The target is an archaeal transcriptional regulator of the PadR-like family, possibly a single domain of it. Its binding site is a largely helical surface of aromatic and aliphatic side chains, bordered by charged residues.

Target sequence: MVELLKCTNKKGKKLGLITIYIFHTLKKKPKSGYEILSEIRQKCGNEWSPSKGTIYPLLKQLEQEQLIRIKNVGPRSKNIFELSPKGRRLLLSMCKEKKELKERFSYFRNLFADILGQEKMDIFNLILEIKETSITKSKKGEVKRILQNCLSKLKKIE

Starting minibinder, of 66 residues in three helices: MRTLSEKLEELFELFEQFEPSYTEEVRKEKEELMESGEKSEEEVIKEIAEKLFAFYPFALIILDAL

The predicted pose of the binder on its target:
């Protein structure tokens, strides 16, 4: 059984969660590095993304390790990457460890609460619960109206 | 009972297992902030924890997608 994040590049550095995302998104569709970076930023609500100095060397490293490969050169001469068979196998083995990873991330919440304050984490956890509940509802228009009203009320708090 | 500094170091150790590149970047930022002397150790610890926290929603997105 392969433990998640045990894989290292030829320099001995571990491959991380950004690598897993790259594999996952390339499994769906070949993409440029810019498209991958834009996706990450959008999914994080424009609050976080890896720097260009992190993502592009990582893509180069993954290509050198034959975990991804250049499928073609797209518009404006940018590389279009795709997931290789080797990368696909590694992604599948990483997926098998999902429960263990989730458990370890619960411990992160306790450490963050201790340093940043429980109130911040309580608000964050409530936001996550709202997201998960909203996604399960079929009446998307009603969900949106409720959330817009909530946001309007929050904006009035001084 | 552990100090805030010890808790932050534990966060670094855990994050290194999940995203070494970003963790290394944030460690460097901590060193620069501490060396500047412009902020107290507690202020630096909290600012650095905020930077690690900003990654947390992304980590959850990845785990949900697996």
């Amino acid at each position: 059984m392969v433990e998640l994040l045990k894989c290292t590049n030829k320099k001995g550095k571990k491959l991380g969660l950004i690598t897993i995302y790259i594999f996952h998104t390339l499994k769906k569709k070949p993409k440029s590095g810019y498209e991958i970076l834009s996706e990450i930023r959008q999914k994080c609500g424009n609050e976080w993304s890896p720097s260009k100095g992190t993502i592009y060397p990582l893509l180069k490293q993954l290509e050198q390790e034959q975990l991804i490969r250049i499928k073609n050169v797209g518009p404006r001469s940018k590389n279009i990457f795709e997931l290789s068979p080797k990368g696909r196998r590694l992604l599948l083995s990483m997926c098998k460890e999902k429960k263990e990873l989730k458990e370890r991330f619960s411990y992160f919440r306790n450490l963050f609460a201790d340093i940043l304050g429980q109130e911040k984490m309580d608000i964050f956890n409530l936001i996550l619960e709202i997201k998960e509940t909203s996604i399960t509802k079929s009446k998307k228009g009603e969900v949106k109206r409720i959330l817009q009203n909530c946001l309007s009320k929050l904006k009035k708090i001084e | 009972m552990r100090t805030l500094s010890e808790k932050l170091e534990e966060l670094f150790e855990l994050f290194e297992q999940f995203e070494p590149s970003y963790t290394e970047e944030v460690r460097k930022e901590k060193e620069e902030l501490m060396e500047s002397g412009e902020k107290s150790e507690e202020e630096v610890i909290k600012e650095i924890a905020e930077k690690l926290f900003a990654f947390y929603p992304f980590a959850l997105i990845i785990l949900d997608a697996l």

All structures and outcomes here reflect a computed view of the interface rather than laboratory measurements. Each step mutates the parent sequence, meaning the best binder so far, and mutations are carried forward only where stated.

The first step combines S21D, E50I and F58D, and predicted affinity declines steeply. In the parent, Phe58 lies among target Ile18, Tyr21, Ile40, Cys44 and Trp48, Glu50 pairs with target Lys120, and Ser21 grazes target Thr54. The mutant cannot be placed reliably. Burying a carboxylate at position 58 is a plausible cause, though not an isolated one.

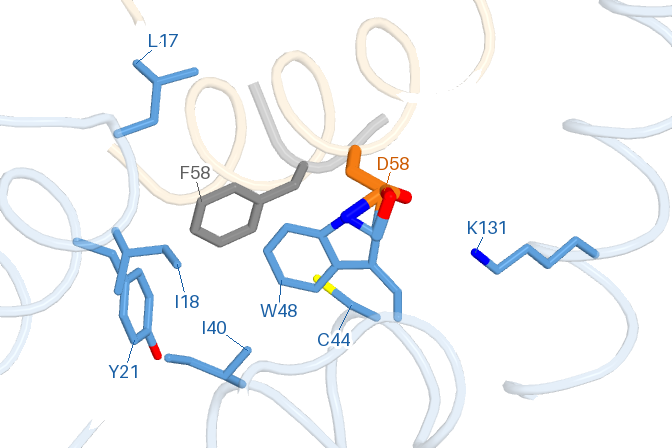
F58D, with the old side chain in gray, the new in orange, and target residues including Tyr21, Ile40 and Trp48 in blue. Each close-up shows one of several predicted models, with close polar atoms joined by dashes; only those that persist from model to model count as bonds in the text.

Relative to the parent sequence, L14E, E19S and Y56F weaken the predicted association. Binder Glu14 gains a salt bridge to target Arg104, but Ser19 gives up hydrogen bonds to the target backbone at Leu17 and Ile18. Without a hydroxyl, binder Phe56 also loses those to target Phe105 and Arg109. Either loss could contribute.

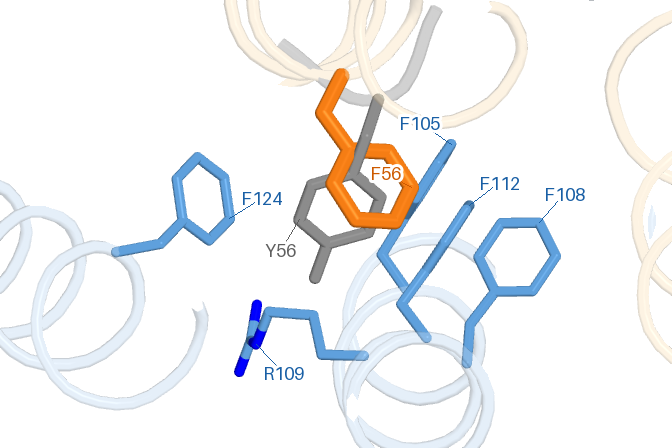
Y56F beside target Phe105, Phe108, Arg109 and Phe124.

Once F53L, A65M and L66Q are in the sequence, affinity is expected to be higher, and this design becomes the parent. In the third helix, Leu53 keeps target Phe112, Met121 and Phe124 while releasing Leu116 and Lys120. Binder Met65 reaches target Tyr21, whereas Gln66 gives up packing against target Ile20 and Cys95. No single mutation can take the credit.

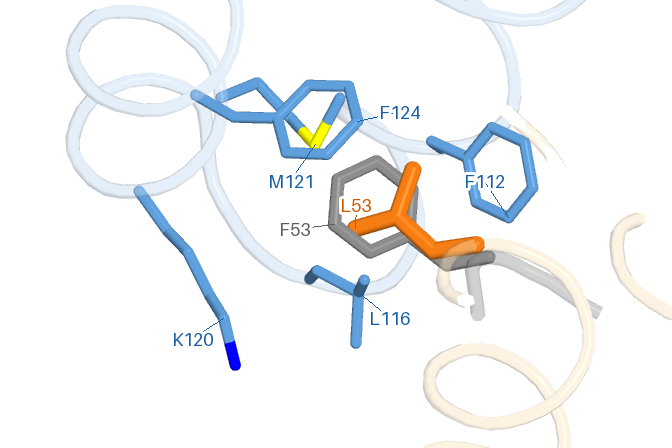
F53L among target Phe112, Leu116, Met121 and Phe124.

Under P20F, S21A and A59L, the modelled interface becomes neither appreciably stronger nor weaker. Binder Leu59 adds target Phe108 to its contact with Phe105, Phe20 leaves target Lys14, and Ala21 remains peripheral. The binder shifts, and gains and losses may cancel.

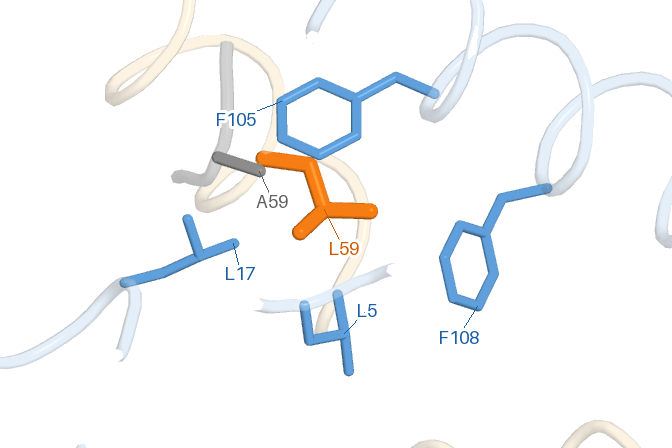
A59L near target Leu17, Phe105 and Phe108.

For K46E, L53V and D64L, the prediction is a large decline in affinity. Binder Val53 keeps the same partners, but Glu46 loosens its hold on target Leu116, and Leu64 forfeits the salt bridge to target Lys102. The cost may therefore lie partly outside position 53.

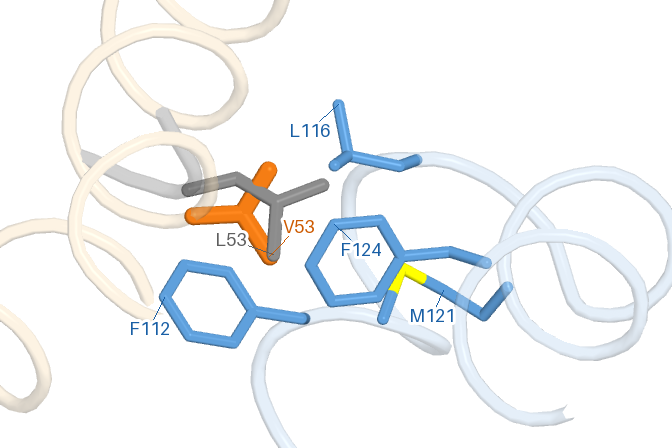
L53V facing target Phe112, Met121 and Phe124.

Compared with the parent, F18V, Y22T and L53F weaken the computed association. At the end of the first helix, Val18 retains the backbone hydrogen bond to target Leu17 but no longer reaches target Phe105 or Phe108. Binder Thr22 loses the hydrogen bond to target Trp48. Binder Phe53 regains its broader contacts, apparently without compensating.

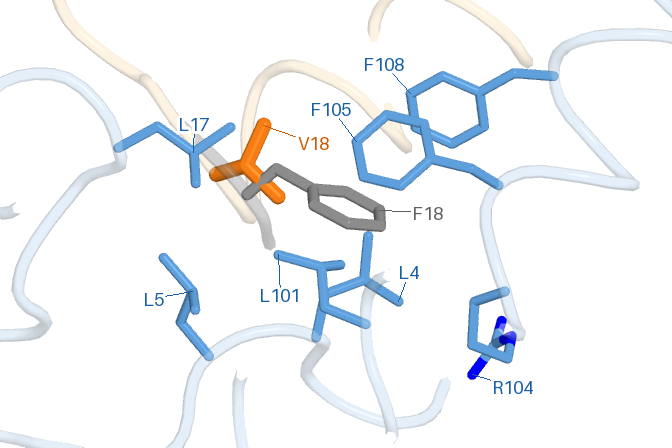
F18V with target Leu17, Leu101, Phe105 and Phe108.

With L53A alone in place, predicted affinity is much lower. Alanine touches target Phe112 but falls short of Met121 and Phe124, and nearby binder Tyr56 loses its hydrogen bond to the target backbone. This hydrophobic patch seems to need a larger side chain to fill it.

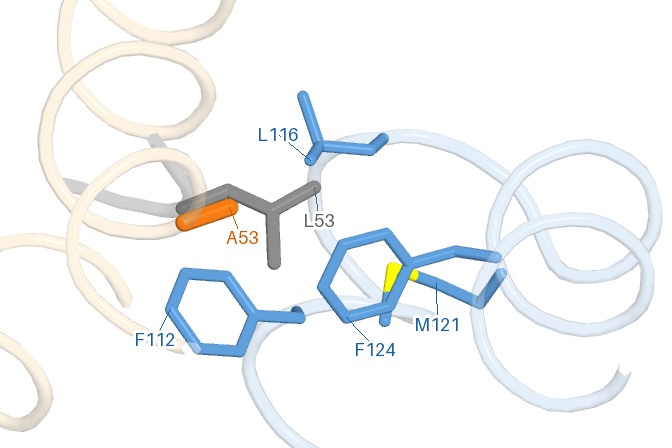
L53A opposite target Phe112, Met121 and Phe124.

Under L4V, I45F and L53M, the interface is predicted to weaken. Binder Met53 keeps leucine's partners and adds target Leu116, while Val4 withdraws from target Ile115 and Phe45 stays marginal. The first helix also loses contacts with target Tyr107 and Phe112, which may outweigh the gain.

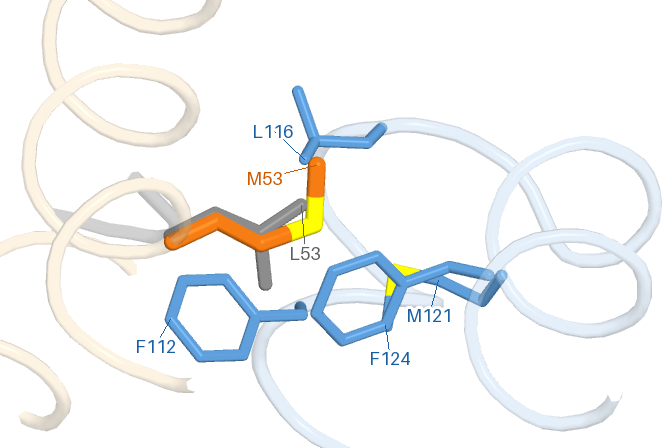
L53M alongside target Phe112, Leu116, Met121 and Phe124.

E10D, L14V and L63F bring no real departure from the parent's predicted affinity. The shorter Asp10 loses the hydrogen bond to target Tyr107, and Val14 trades that residue for target Leu111. Binder Phe63 meets target Leu17, Leu101, Lys102 and Phe105 just as leucine does, suggesting room for either hydrophobic shape.

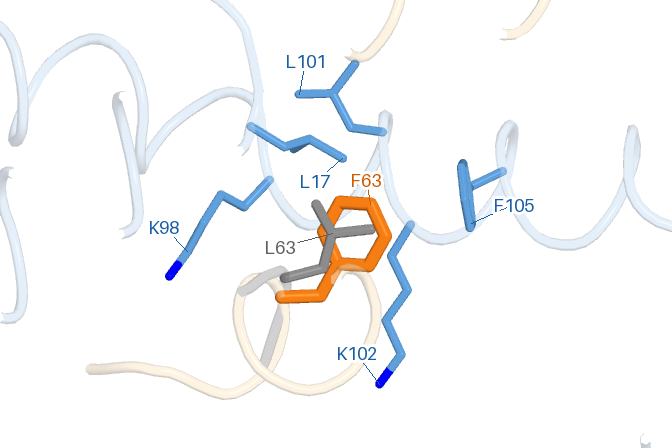
L63F among target Leu17, Leu101, Lys102 and Phe105.

Relative to the parent sequence, Y22M, E50Q and D64A weaken the modelled association. Binder Met22 loses tyrosine's packing and hydrogen bond with target Trp48. Binder Gln50 reduces the salt bridge with target Lys120 to a hydrogen bond, and Ala64 abandons target Lys102. Any of these losses might matter.

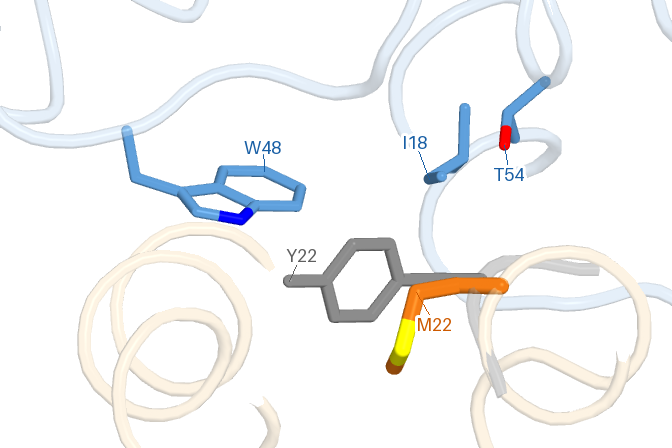
Y22M near target Ile18, Trp48 and Thr54.

Once I62Y is introduced, expected affinity is far lower. The parent's isoleucine sits against target Leu17, Ile20 and Tyr21. Tyrosine exchanges the last of these for target Leu101, and binder Asp64 loses its salt bridge. The bulky, polar-tipped ring probably fits this nonpolar pocket poorly.

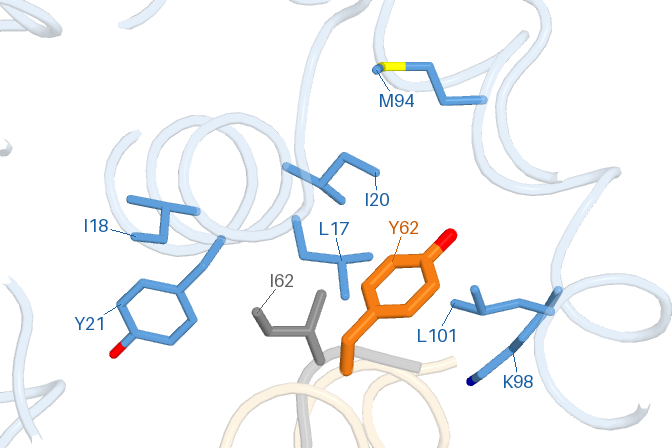
I62Y with target Leu17, Ile20, Tyr21 and Leu101.

Under I62F, the computed interface becomes weaker. Phenylalanine keeps target Leu17 and Tyr21 but loses Ile20. Both aromatic replacements thus fare worse than isoleucine, suggesting a preference for a compact aliphatic shape, with tyrosine's hydroxyl perhaps adding a further penalty.

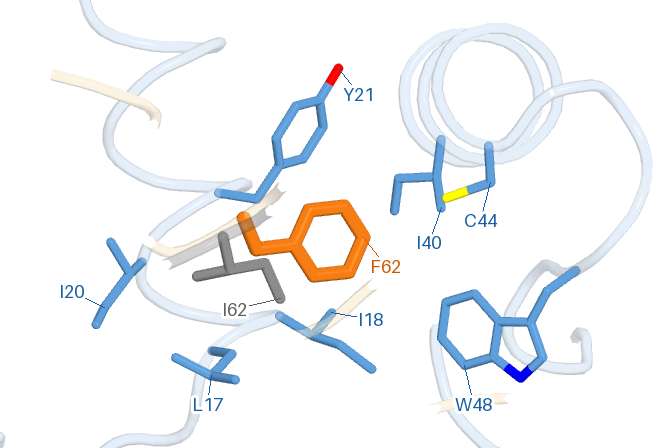
I62F beside target Leu17, Ile20 and Tyr21.

For L14K, S21I and Q66L, predicted affinity improves, and all three pass into the parent sequence. The restored terminal Leu66 nestles against target Ile20, Met94, Cys95 and Lys98, while Ile21 in the second helix reaches target Leu58. Binder Lys14 keeps target Tyr107 and Phe108 and adds Leu111. Added nonpolar packing is a likely shared explanation.

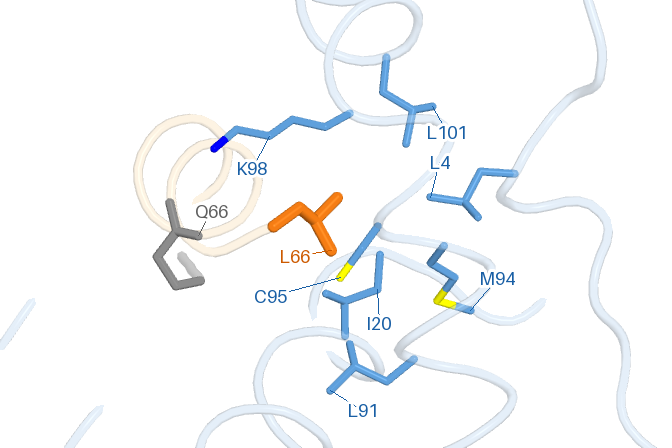
Q66L, with the old binder overlaid on the new pose, near target Ile20, Met94, Cys95 and Lys98.

Against this parent, K46H, E50Q and L52K greatly weaken the predicted association. Binder His46 moves from target Leu116 to Ile115, Gln50 loses the salt bridge to target Lys120, and Lys52 only brushes target Phe112. Replacing a packed leucine with a charge may compound the lost ion pair.

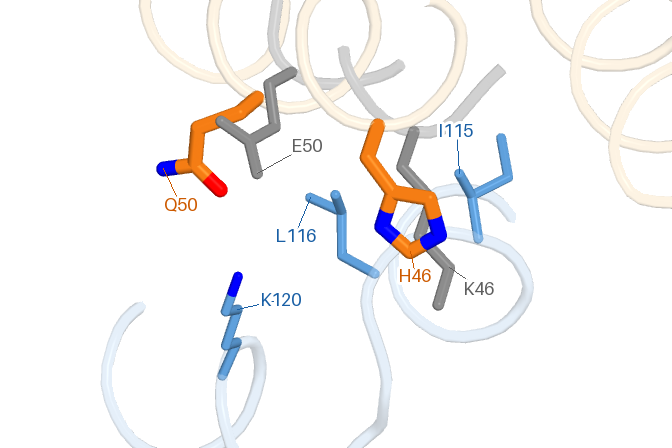
E50Q and K46H by target Ile115, Leu116 and Lys120.

With E19Q in the sequence, computed affinity is much lower. In the loop after the first helix, glutamine preserves the hydrogen bonds to the target backbone at Leu17 and Ile18, so its own contacts do not explain the drop. A charged carboxylate may suit those backbone amides better, and some first-helix contacts also disappear.

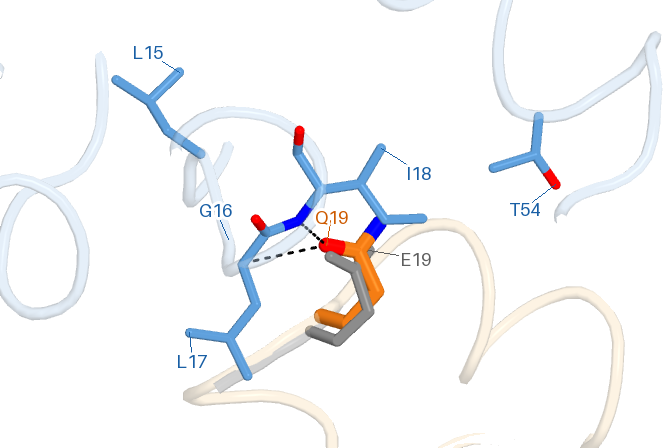
E19Q next to target Gly16, Leu17 and Ile18.

Under F18P, P57E and L66K, the modelled interface weakens. Binder Pro18, lacking both an aromatic ring and an amide hydrogen, loses target Phe105 and Phe108 and the backbone bond to target Leu17. Binder Lys66 leaves leucine's hydrophobic patch. Binder Glu57 trades target Leu128 for a salt bridge to Lys131, seemingly too little in return.

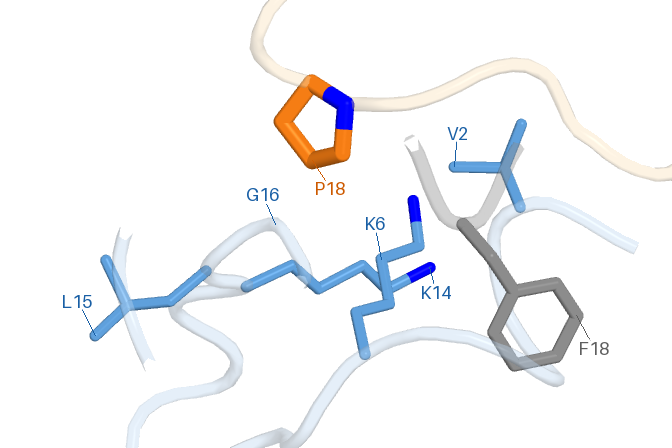
F18P, with the old binder overlaid on the new pose, near target Lys6, Leu15 and Gly16.

I61E gives an improvement in predicted affinity and is carried forward. Isoleucine merely rests against target Lys43, whereas glutamate keeps that packing and adds a salt bridge. Because the mutation is made alone, the gain belongs to it, most plausibly through charge complementarity.

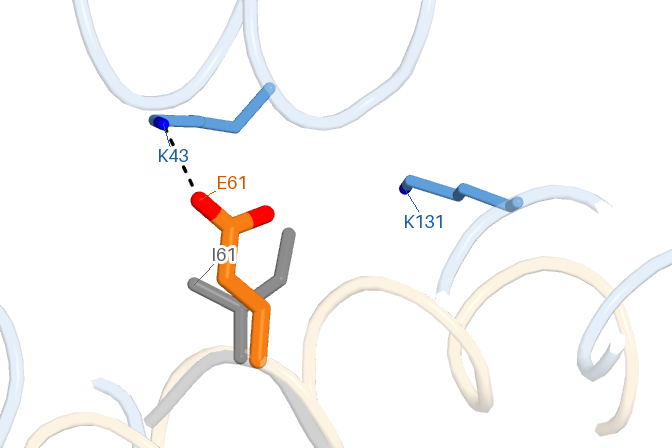
I61E with target Lys43 and Lys131.

Relative to the updated parent, E19L weakens the expected association. Leucine still lies against target Leu17 and Ile18, but its side chain cannot hydrogen-bond to their backbone. This again suggests a preference for a carboxylate, although the contacts leave unclear why leucine costs less than glutamine.

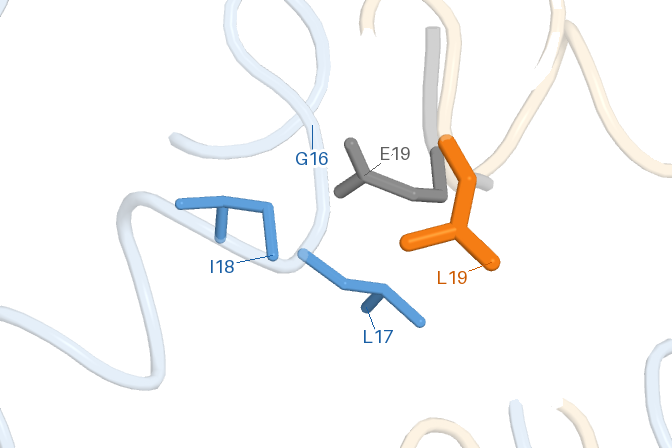
E19L beside target Gly16, Leu17 and Ile18.

Once K14L, I21S and L53F restore the starting residues at those positions, predicted affinity is lower. Binder Ser21 loses isoleucine's packing against target Ile18 and Thr54. Binder Leu14 gains target Tyr107 and Leu111, and binder Phe53 gains target Leu116 and Lys120, so broader contact need not mean a better design. The individual effects remain unresolved.

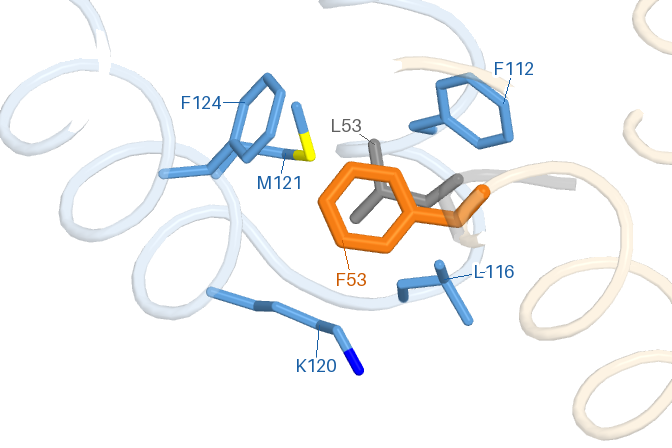
L53F among target Phe112, Leu116, Lys120, Met121 and Phe124.

The best design overall is the one produced by I61E, which also carries L14K, S21I, F53L and A65M. Its interface is modelled with confidence, and it is predicted to bind far better than the start.

Final sequence: MRTLSEKLEELFEKFEQFEPIYTEEVRKEKEELMESGEKSEEEVIKEIAEKLLAFYPFALEILDML

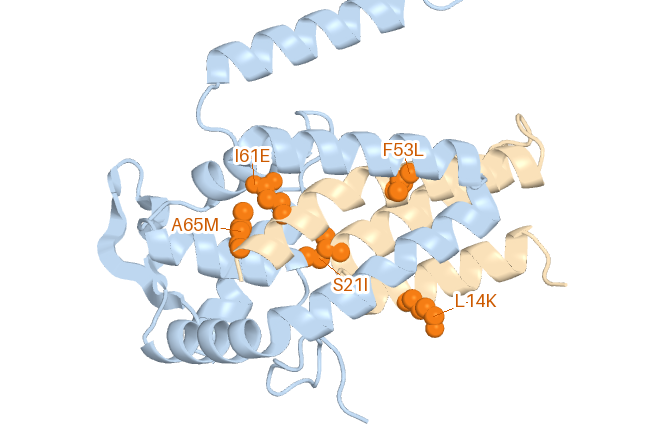
The final complex, with the target in pale blue, the binder in pale orange, and side chains that differ from the start as orange spheres.

Against this target, the predictions favor a hydrophobic binder face with carefully sized side chains. Single mutations support leucine over alanine at position 53, against target Phe112, Met121 and Phe124, and isoleucine over aromatic residues at 62, against target Leu17, Ile20 and Tyr21. Combined mutations suggest, less firmly, aromatic residues at binder positions 18, 22, 56 and 58 and aliphatic ones at 21, 52 and 66. Positions 59 and 63 appear to tolerate larger hydrophobic groups.

Around that core, the predictions favor acidic residues with specific partners. The clearest are binder Glu19, at the target backbone of Leu17 and Ile18, and binder Glu61, opposite target Lys43. Binder Glu50 and Asp64, facing target Lys120 and Lys102, have more tentative support. The changes to avoid, on this computed evidence, are neutralizing these acids, placing charges at packed positions such as 52, 58 and 66, shrinking residue 53 and putting a ring at position 62.